Variants of a minibinder against a phage head-tail adaptor

The target is a phage head-tail adaptor from Neisseriales.

Target sequence: MIRITSGQLRHPVRLCLNRQLPGIDMATMPELVTEIPTRARIDAVGGSVYLGSVQVGEAVTHYLYIRTRKNITAEWEVVHGAVVYRVRRVAPLNDQPEFMRLDCEELRNG

Starting binder sequence: MSRREEMEEYLKEVEEIAKKMKKGEEEGRKLKVESVVDFIDDEKFEKDMSIFRELLPEEIYEEVLKLYKERLSQ

A model of the two together, with the target as the first chain:
Amino acid sequence: MIRITSGQLRHPVRLCLNRQLPGIDMATMPELVTEIPTRARIDAVGGSVYLGSVQVGEAVTHYLYIRTRKNITAEWEVVHGAVVYRVRRVAPLNDQPEFMRLDCEELRNG
Amino acid sequence: MSRREEMEEYLKEVEEIAKKMKKGEEEGRKLKVESVVDFIDDEKFEKDMSIFRELLPEEIYEEVLKLYKERLSQ
């Protein structure tokens, strides 16, 4: 199990709500937070993780680690400079509840 | 890049996002406070806070300190 420290969260990123998701209506949700600046650790996954994720239809290319936040779910996006990561799954870190892992797919059309 | 320069660039990004939300009102303040807490390296808390004390309005600094301490007690 990987051990995260706050000093490892070196990359400035934005957590972005995907406005195309069902149930999102900006006109009726005026206090909805759609962009959250934070810091992340970004790790490319190993080949076996990638291949396994493709076989279940949710390709994962990177693990992103952030401080735990409520309301971050699948299909949110993480923007790091010109690179966009789509969140495929949110995974808790059982030994370190102050951090969370986002299983992400790097989008190539970025 | 120095730690202070990283903080300055980060705060600029945070401020730009906060302005988009609500013309800089309460929700933008909460976003700024939470984003600053996310930046703090726990092992360098005293140093990071001493720099943030210089870069942030006093009210925001006090909110950051309060929230950081609340998260430690979880």
């Amino acid at each position: 199990m990987i051990r995260i420290t706050s000093g490892q969260l070196r990359h400035p990123v934005r957590l972005c709500l995907n406005r195309q998701l069902p149930g999102i209506d900006m006109a009726t949700m005026p206090e909805l937070v759609t962009e959250i600046p934070t810091r992340a650790r970004i790790d490319a996954v190993g080949g076996s993780v990638y291949l396994g994720s493709v076989q279940v239809g949710e390709a994962v290319t990177h693990y992103l680690y952030i401080r735990t936040r409520k309301n971050i779910t699948a299909e949110w996006e993480v923007v790091h400079g010109a690179v966009v990561y789509r969140v495929r799954r949110v995974a808790p870190l059982n030994d370190q509840p102050e951090f969370m892992r986002l299983d992400c797919e790097e989008l190539r059309n970025g | 890049m120095s730690r202070r320069e990283e903080m300055e660039e980060y705060l600029k990004e945070v401020e730009e996002i906060a302005k988009k939300m609500k013309k800089g009102e309460e929700e933008g303040r909460k976003l700024k406070v939470e984003s600053v807490v996310d930046f703090i390296d726990d092992e360098k808390f005293e140093k990071d806070m001493s720099i943030f004390r210089e870069l942030l309005p006093e009210e925001i600094y006090e909110e950051v300190l309060k929230l950081y301490k609340e998260r430690l007690s979880q």

All structures and binding outcomes here come from computed predictions, not from measurements.

1. Q: The binder's Tyr10, in helix 1, hydrogen-bonds to the backbone of target Pro37 and packs against Thr38 and Arg39. Does Y10W make this a better binder in the prediction? A: Yes, it does, and it is carried forward. Tryptophan gives up the hydrogen bond but lies against target Pro12, Pro37, Thr38 and Arg39. Its broader ring probably suits this proline-bearing surface better than tyrosine's does.

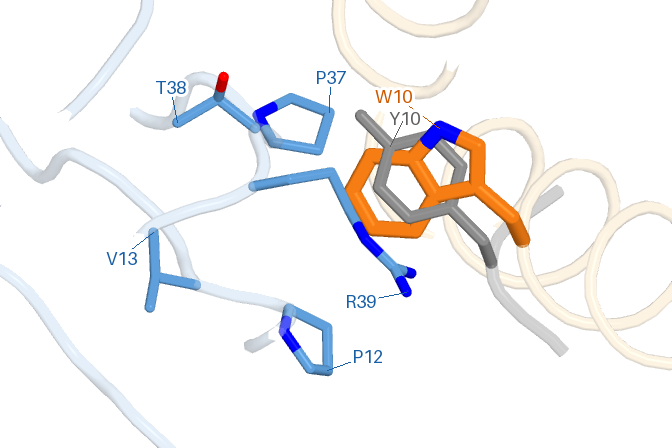
Y10W with target Pro12, Pro37, Thr38 and Arg39, showing the old side chain in gray, the new one in orange and target residues in blue. Dashes in these pictures mark polar contacts in a single prediction; only those that persist from model to model count as bonds in the text.

2. Q: Binder Glu13 grazes target Pro12, the binder's loop residue Asp42 hydrogen-bonds to target Ser6 and forms a salt bridge with Arg67, and neighboring Glu43 has no lasting contact. Would E13L, D42H and E43Q make predicted binding worse or better? A: Far worse. No reliable binding arrangement emerges. Losing the charge of Asp42 is a plausible cause, though the replacements are not tested separately.

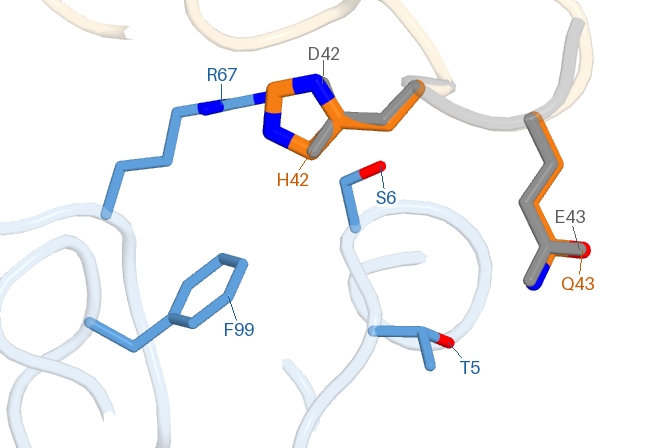
D42H and E43Q overlaid on the earlier design's pose, near target Ser6 and Arg67.

3. Q: Binder Glu6 forms a salt bridge with target Arg39, binder Lys23 hydrogen-bonds to the backbone of target Glu31, and binder Asp42 holds target Ser6 and Arg67. Do E6L, K23R and D42G strengthen modelled binding? A: No, it gets much weaker, and the binder cannot be placed with confidence. Removing acidic partners of the target's arginines may be responsible.

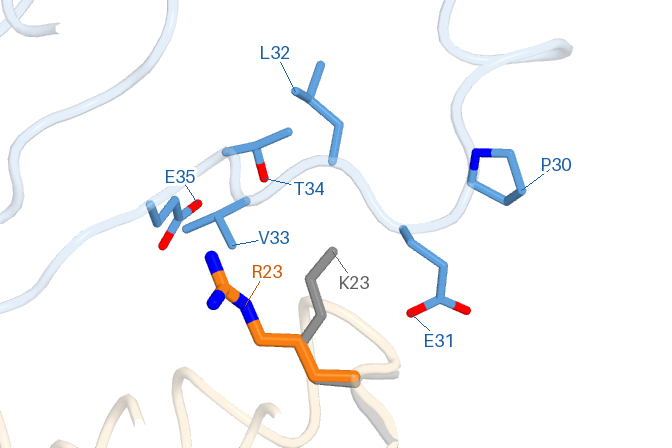
K23R overlaid on the earlier design's pose, near target Glu31 to Glu35.

4. Q: In the binder, Met7 has no regular target contact, Lys20 pairs with target Glu35 while sitting near Arg14, and Arg71 in helix 4 lies close to the like-charged target Arg67. Are M7A, K20R and R71I positive, negative or null for predicted affinity? A: Positive, most likely, and all are kept. Binder Ala7 stays out of contact, Arg20 has the same partners as the lysine, and Ile71 just brushes target Arg67. Relief of repulsion at position 71 could explain the gain, but no variant isolates it.

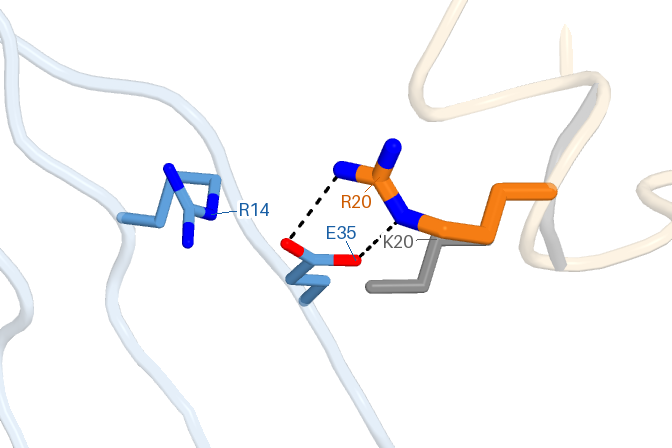
K20R with target Arg14 and Glu35.

5. Q: Binder Ile17, in helix 1, rests against target Arg14, Glu35 and Pro37, while binder Ala18 and Lys23 now have no consistent contact. Are I17T, A18L and K23L expected to make a better binder? A: No, a far worse one. None of the new residues holds a contact, the binder shifts, and its Trp10 leaves target Pro12 and Arg39. Threonine may be too small and polar to stand in for isoleucine, although Leu18 could also disturb the fit.

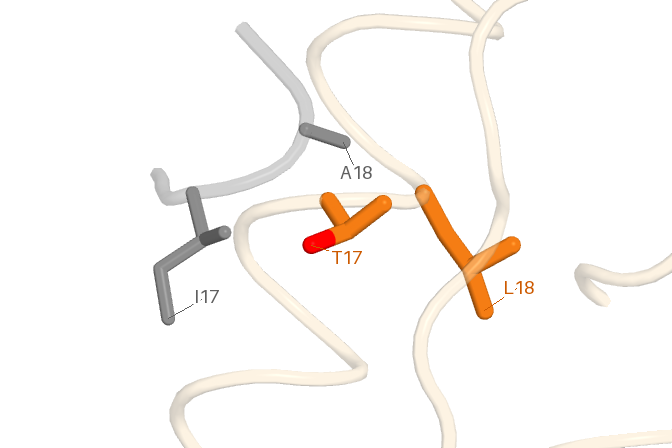
I17T and A18L, with the old binder overlaid on the new pose and no target residue near enough to draw.

6. Q: Binder Glu6 pairs with target Arg39, and binder Asp42 with target Arg67. Binder Asp38, in helix 2, hydrogen-bonds to target Thr38 and pairs with Arg69. Would E6D, D38N and D42H be worse or better for computed binding? A: Far worse. Binder Asp6 keeps its salt bridge. Binder Asn38 hydrogen-bonds to target Pro37 and Thr38, and His42 to target Ser6, Arg67 and Glu98, but neither retains a salt bridge. Hydrogen bonds seem a poor substitute for charge beside these arginines.

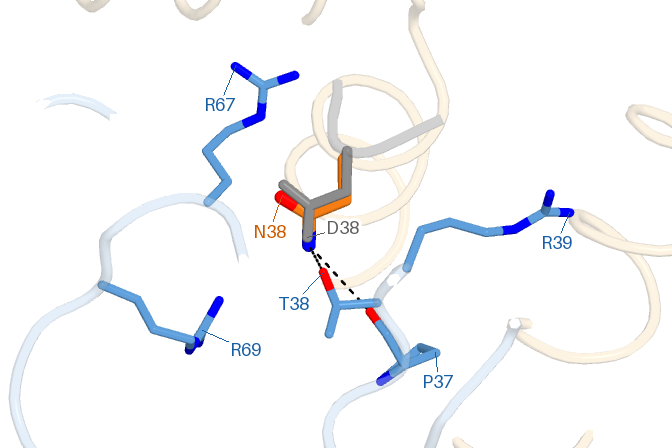
D38N with target Pro37, Thr38, Arg67 and Arg69.

7. Q: Binder Ile17 packs against target Arg14, Glu35 and Pro37. Does I17R alone strengthen predicted binding? A: No, binding gets much weaker, with no dependable pose. Arginine might have paired with target Glu35, but it also brings positive charge toward Arg14 and removes a compact hydrophobic contact, which probably matters more.

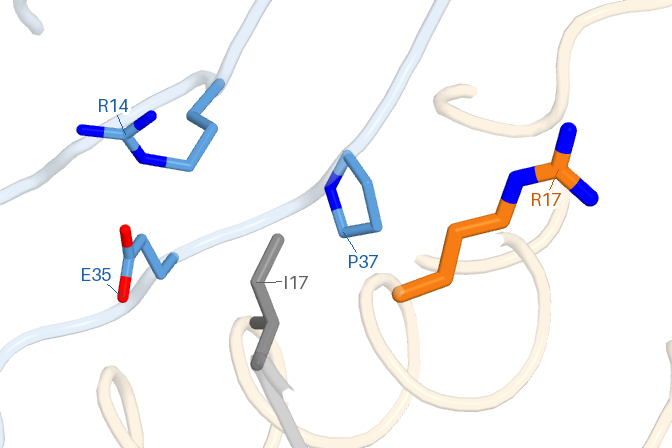
I17R overlaid on the earlier design's pose, with target Arg14, Glu35 and Pro37.

8. Q: The binder's loop residue Asp41 sits against Gly7 in a target helix. How does D41E rate for predicted affinity: positive, negative or null? A: Negative, most likely. Glutamate still touches target Gly7, while binder Glu6 loses its salt bridge to target Arg39. The charge is unchanged, so the extra length may be at fault, though the local contacts do not show how.

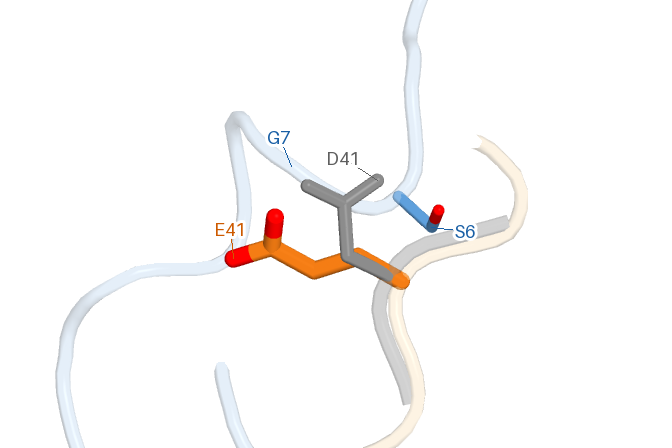
D41E with target Ser6 and Gly7.

9. Q: Binder Leu31, in helix 2, lies against target Pro37. Does L31D give a better binder in the model? A: No, a far worse one, whose position on the target is uncertain. A proline ring offers a carboxylate no hydrogen bond, so burying a charge there in place of leucine is probably costly.

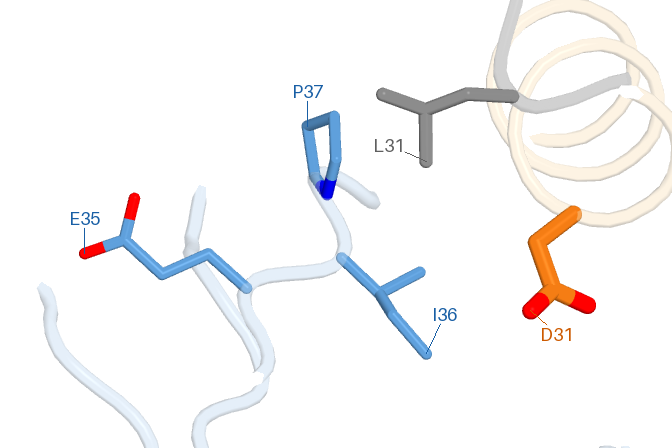
L31D with target Glu35, Ile36 and Pro37.

10. Q: Binder Asp41 touches target Gly7. Hypothetically, would D41T make predicted binding worse or better? A: Far worse, and no convincing pose is found. Threonine is neutral and branches close to the backbone, which may distort the loop that carries binder Asp42. Since glutamate also falls short, both shape and charge may count here.

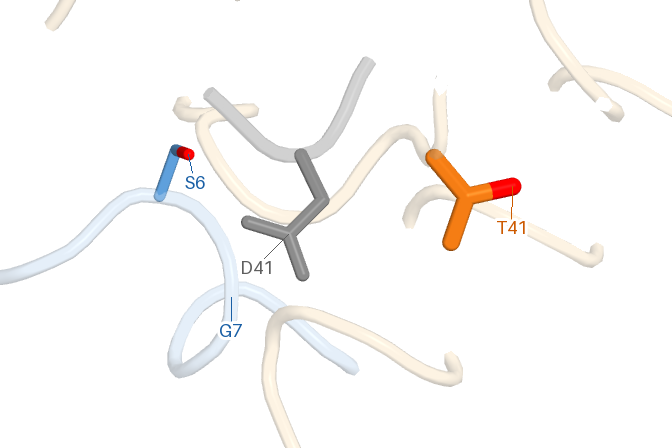
D41T overlaid on the earlier design's pose, with target Ser6 and Gly7.

11. Q: Binder Met21, in helix 1, packs along target Val33, Thr34 and Glu35, while binder Lys23 and Leu72 have no stable target contact. Do M21Q, K23L and L72K strengthen computed binding? A: Yes, they do, and this variant becomes the best design so far. Binder Gln21 packs against target Thr34 and Glu35 and hydrogen-bonds to the Glu35 backbone. Binder Lys72 forms a salt bridge with target Glu98, which Ile71 now also touches, and Leu23 stays out of contact. Either new polar link could contribute.

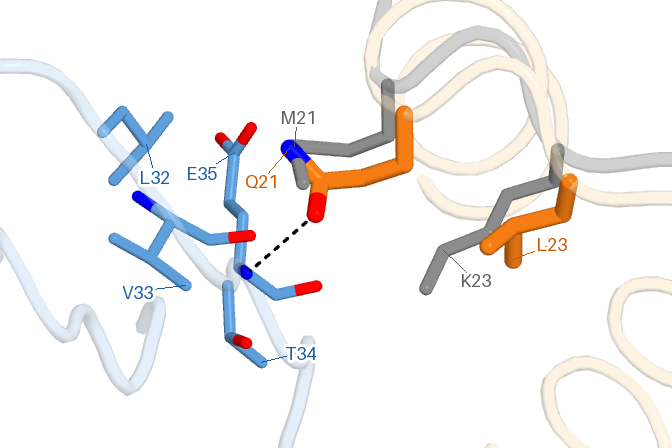
M21Q and K23L with target Val33, Thr34 and Glu35.

12. Q: Binder Ile17 covers target Arg14, Glu35 and Pro37, binder Ile40 skims target Ser6 and Arg67, and binder Tyr68 skims that same arginine. Are I17W, I40M and Y68Q positive, negative or null for modelled affinity? A: Strongly negative, most likely. Binder Trp17 keeps the packing partners and hydrogen-bonds to the target Glu35 backbone, the backbone of Met40 bonds to target Ser6, and Gln68 loses touch. However, binder Val14 leaves target Pro37 and Gln21 loses its backbone hydrogen bond, suggesting that the bulky ring displaces its neighbors.

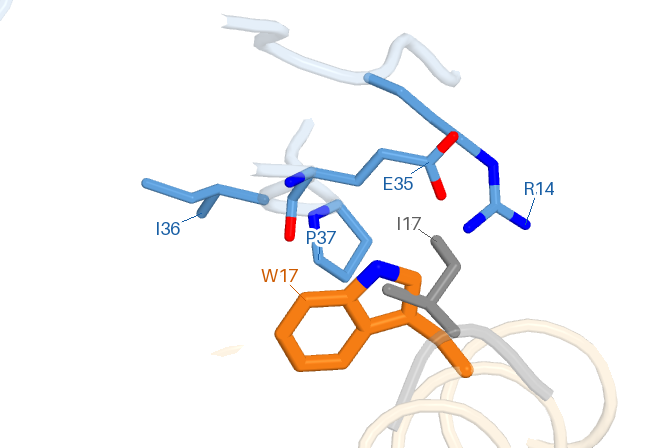
I17W with target Arg14, Glu35 and Pro37.

13. Q: Binder Trp10 spans target Pro12, Pro37, Thr38 and Arg39. Does W10Y make a better predicted binder? A: No, a worse one. Tyrosine regains its hydrogen bond to the target Pro37 backbone but no longer packs on either proline, and binder Glu6 loses target Arg39. As in variant 1, the wider ring appears to be worth more than the hydroxyl.

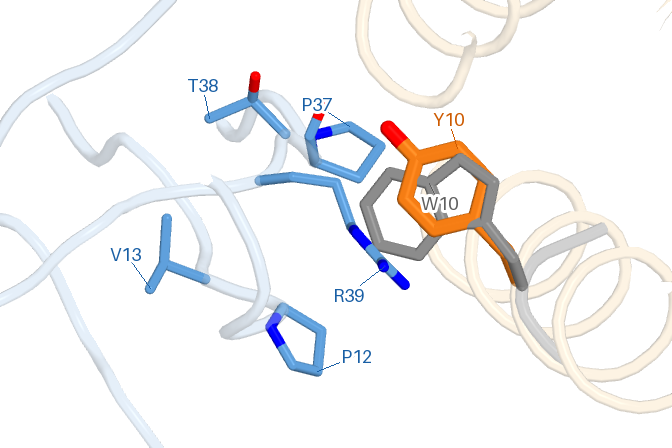
W10Y with target Pro12, Pro37, Thr38 and Arg39.

14. Q: Binder Glu6, Leu31 and Asp41 meet target Arg39, Pro37 and Gly7, respectively. Would E6R, L31S and D41E be expected to make binding worse or better? A: Worse. Binder Arg6 has no lasting contact, Ser31 hardly reaches the proline, and Glu41 still touches the glycine. The lost salt bridge and thinner packing may both hurt, but D41E already fares worse alone, so their share is unclear.

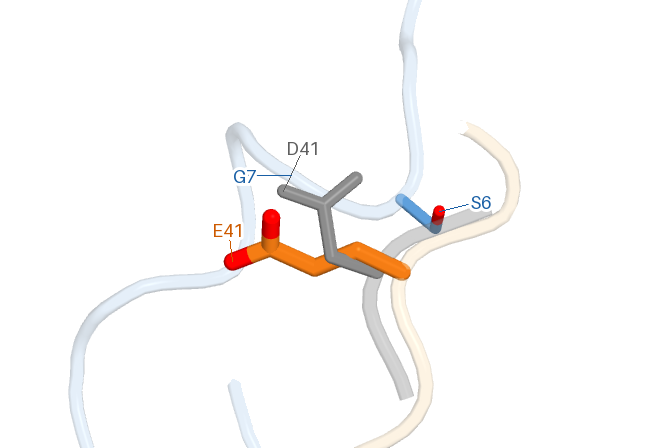
D41E with target Ser6 and Gly7.

15. Q: Binder Ile17, Arg20 and Gln21 all contact target Glu35, through packing, a salt bridge and a backbone hydrogen bond, respectively. Do I17N, R20K and Q21Y strengthen predicted binding? A: No, it gets much weaker, and the model cannot settle on a pose. Lysine at position 20 is tolerated in earlier designs, so polar Asn17 or bulky Tyr21 in the binder is the likelier cause.

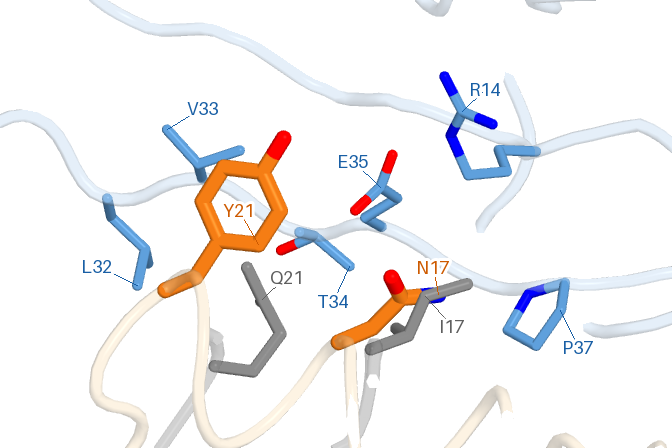
Q21Y and I17N with target Arg14, Thr34, Glu35 and Pro37.

16. Q: Binder Leu31 rests on target Pro37, binder Glu34 pairs with target Arg69, and binder Asp42 holds target Ser6 and Arg67. Are L31F, E34N and D42M positive, negative or null for computed affinity? A: Strongly negative, most likely, with no trustworthy pose. The variant removes acids facing the target's arginines and may also crowd its proline, and these effects cannot be separated.

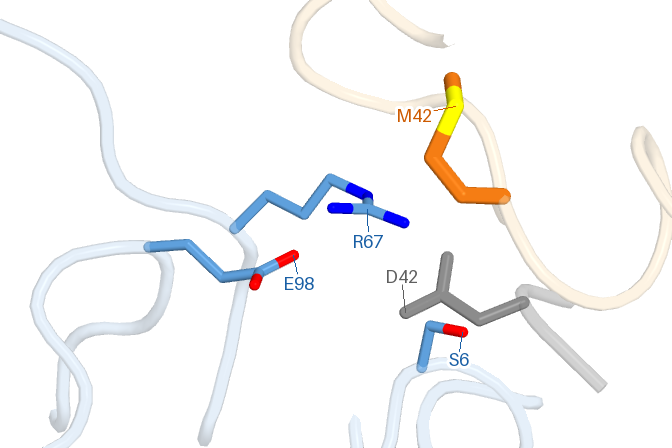
D42M overlaid on the earlier design's pose, with target Ser6, Arg67 and Glu98.

17. Q: Binder Glu34 pairs with target Arg69, binder Ser35 lightly touches target Pro37, and binder Asp41 lies against target Gly7. Do E34D, S35N and D41Y make a better binder in the prediction? A: No, a far worse one. Binder Asn35 packs against the proline and Tyr41 against target Ser6 and Gly7, but the salt bridges from binder positions 34 and 6 disappear. Aspartate may be too short to reach target Arg69, and tyrosine may suit the loop poorly.

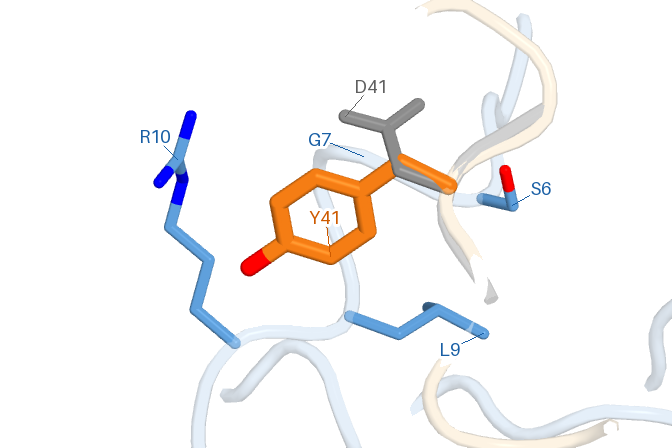
D41Y with target Ser6, Gly7, Leu9 and Arg10.

18. Q: Binder Trp10 lies across target Pro12, Pro37, Thr38 and Arg39. Hypothetically, would W10D make predicted binding worse or better? A: Neither, as it comes out about the same, and tryptophan stays. Binder Asp10 takes over the salt bridge to target Arg39 from Glu6, and binder Glu13 pairs with target Arg14. These charge pairs may offset the lost packing.

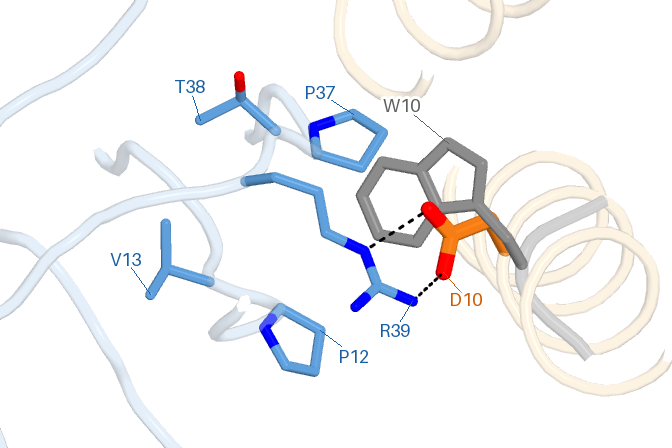
W10D with target Pro12, Pro37, Thr38 and Arg39.

The best design overall is variant 11, which carries M7A, Y10W, K20R, M21Q, K23L, R71I and L72K. It has a confidently modelled interface and is predicted to bind far better than the starting design.

Final binder sequence: MSRREEAEEWLKEVEEIAKRQKLGEEEGRKLKVESVVDFIDDEKFEKDMSIFRELLPEEIYEEVLKLYKEIKSQ

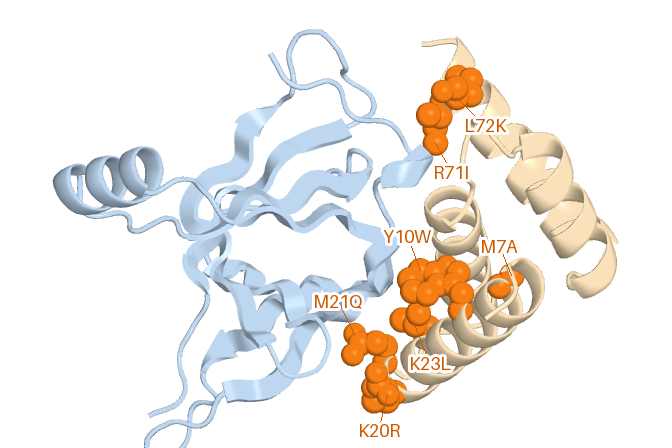
The final complex, with the target in pale blue, the binder in pale orange and side chains that differ from the start as orange spheres.

For this target, the predictions favor modestly sized hydrophobic side chains around its Pro37, supplied by binder Val14, Ile17 and Leu31. A charge at position 17 or 31 is very damaging even alone, and every variant with a polar or bulkier residue at either also fares worse. At binder position 10, tryptophan beats tyrosine, while aspartate does about as well as tryptophan, apparently by pairing with target Arg39.

Around this patch, the predictions favor acids facing the target's arginines: binder Glu6 for Arg39, Glu34 and Asp38 for Arg69, and Asp42 for Arg67 and nearby Ser6. They also favor binder Arg20 and Gln21 beside target Glu35, and Ile71 and Lys72 beside target Glu98, although all these preferences rest on combined replacements. Binder position 41 does best as aspartate. The changes to avoid are lengthening or branching that residue, stripping the acids from helix 2 and the loop after it, and disturbing the hydrophobic cover of target Pro37.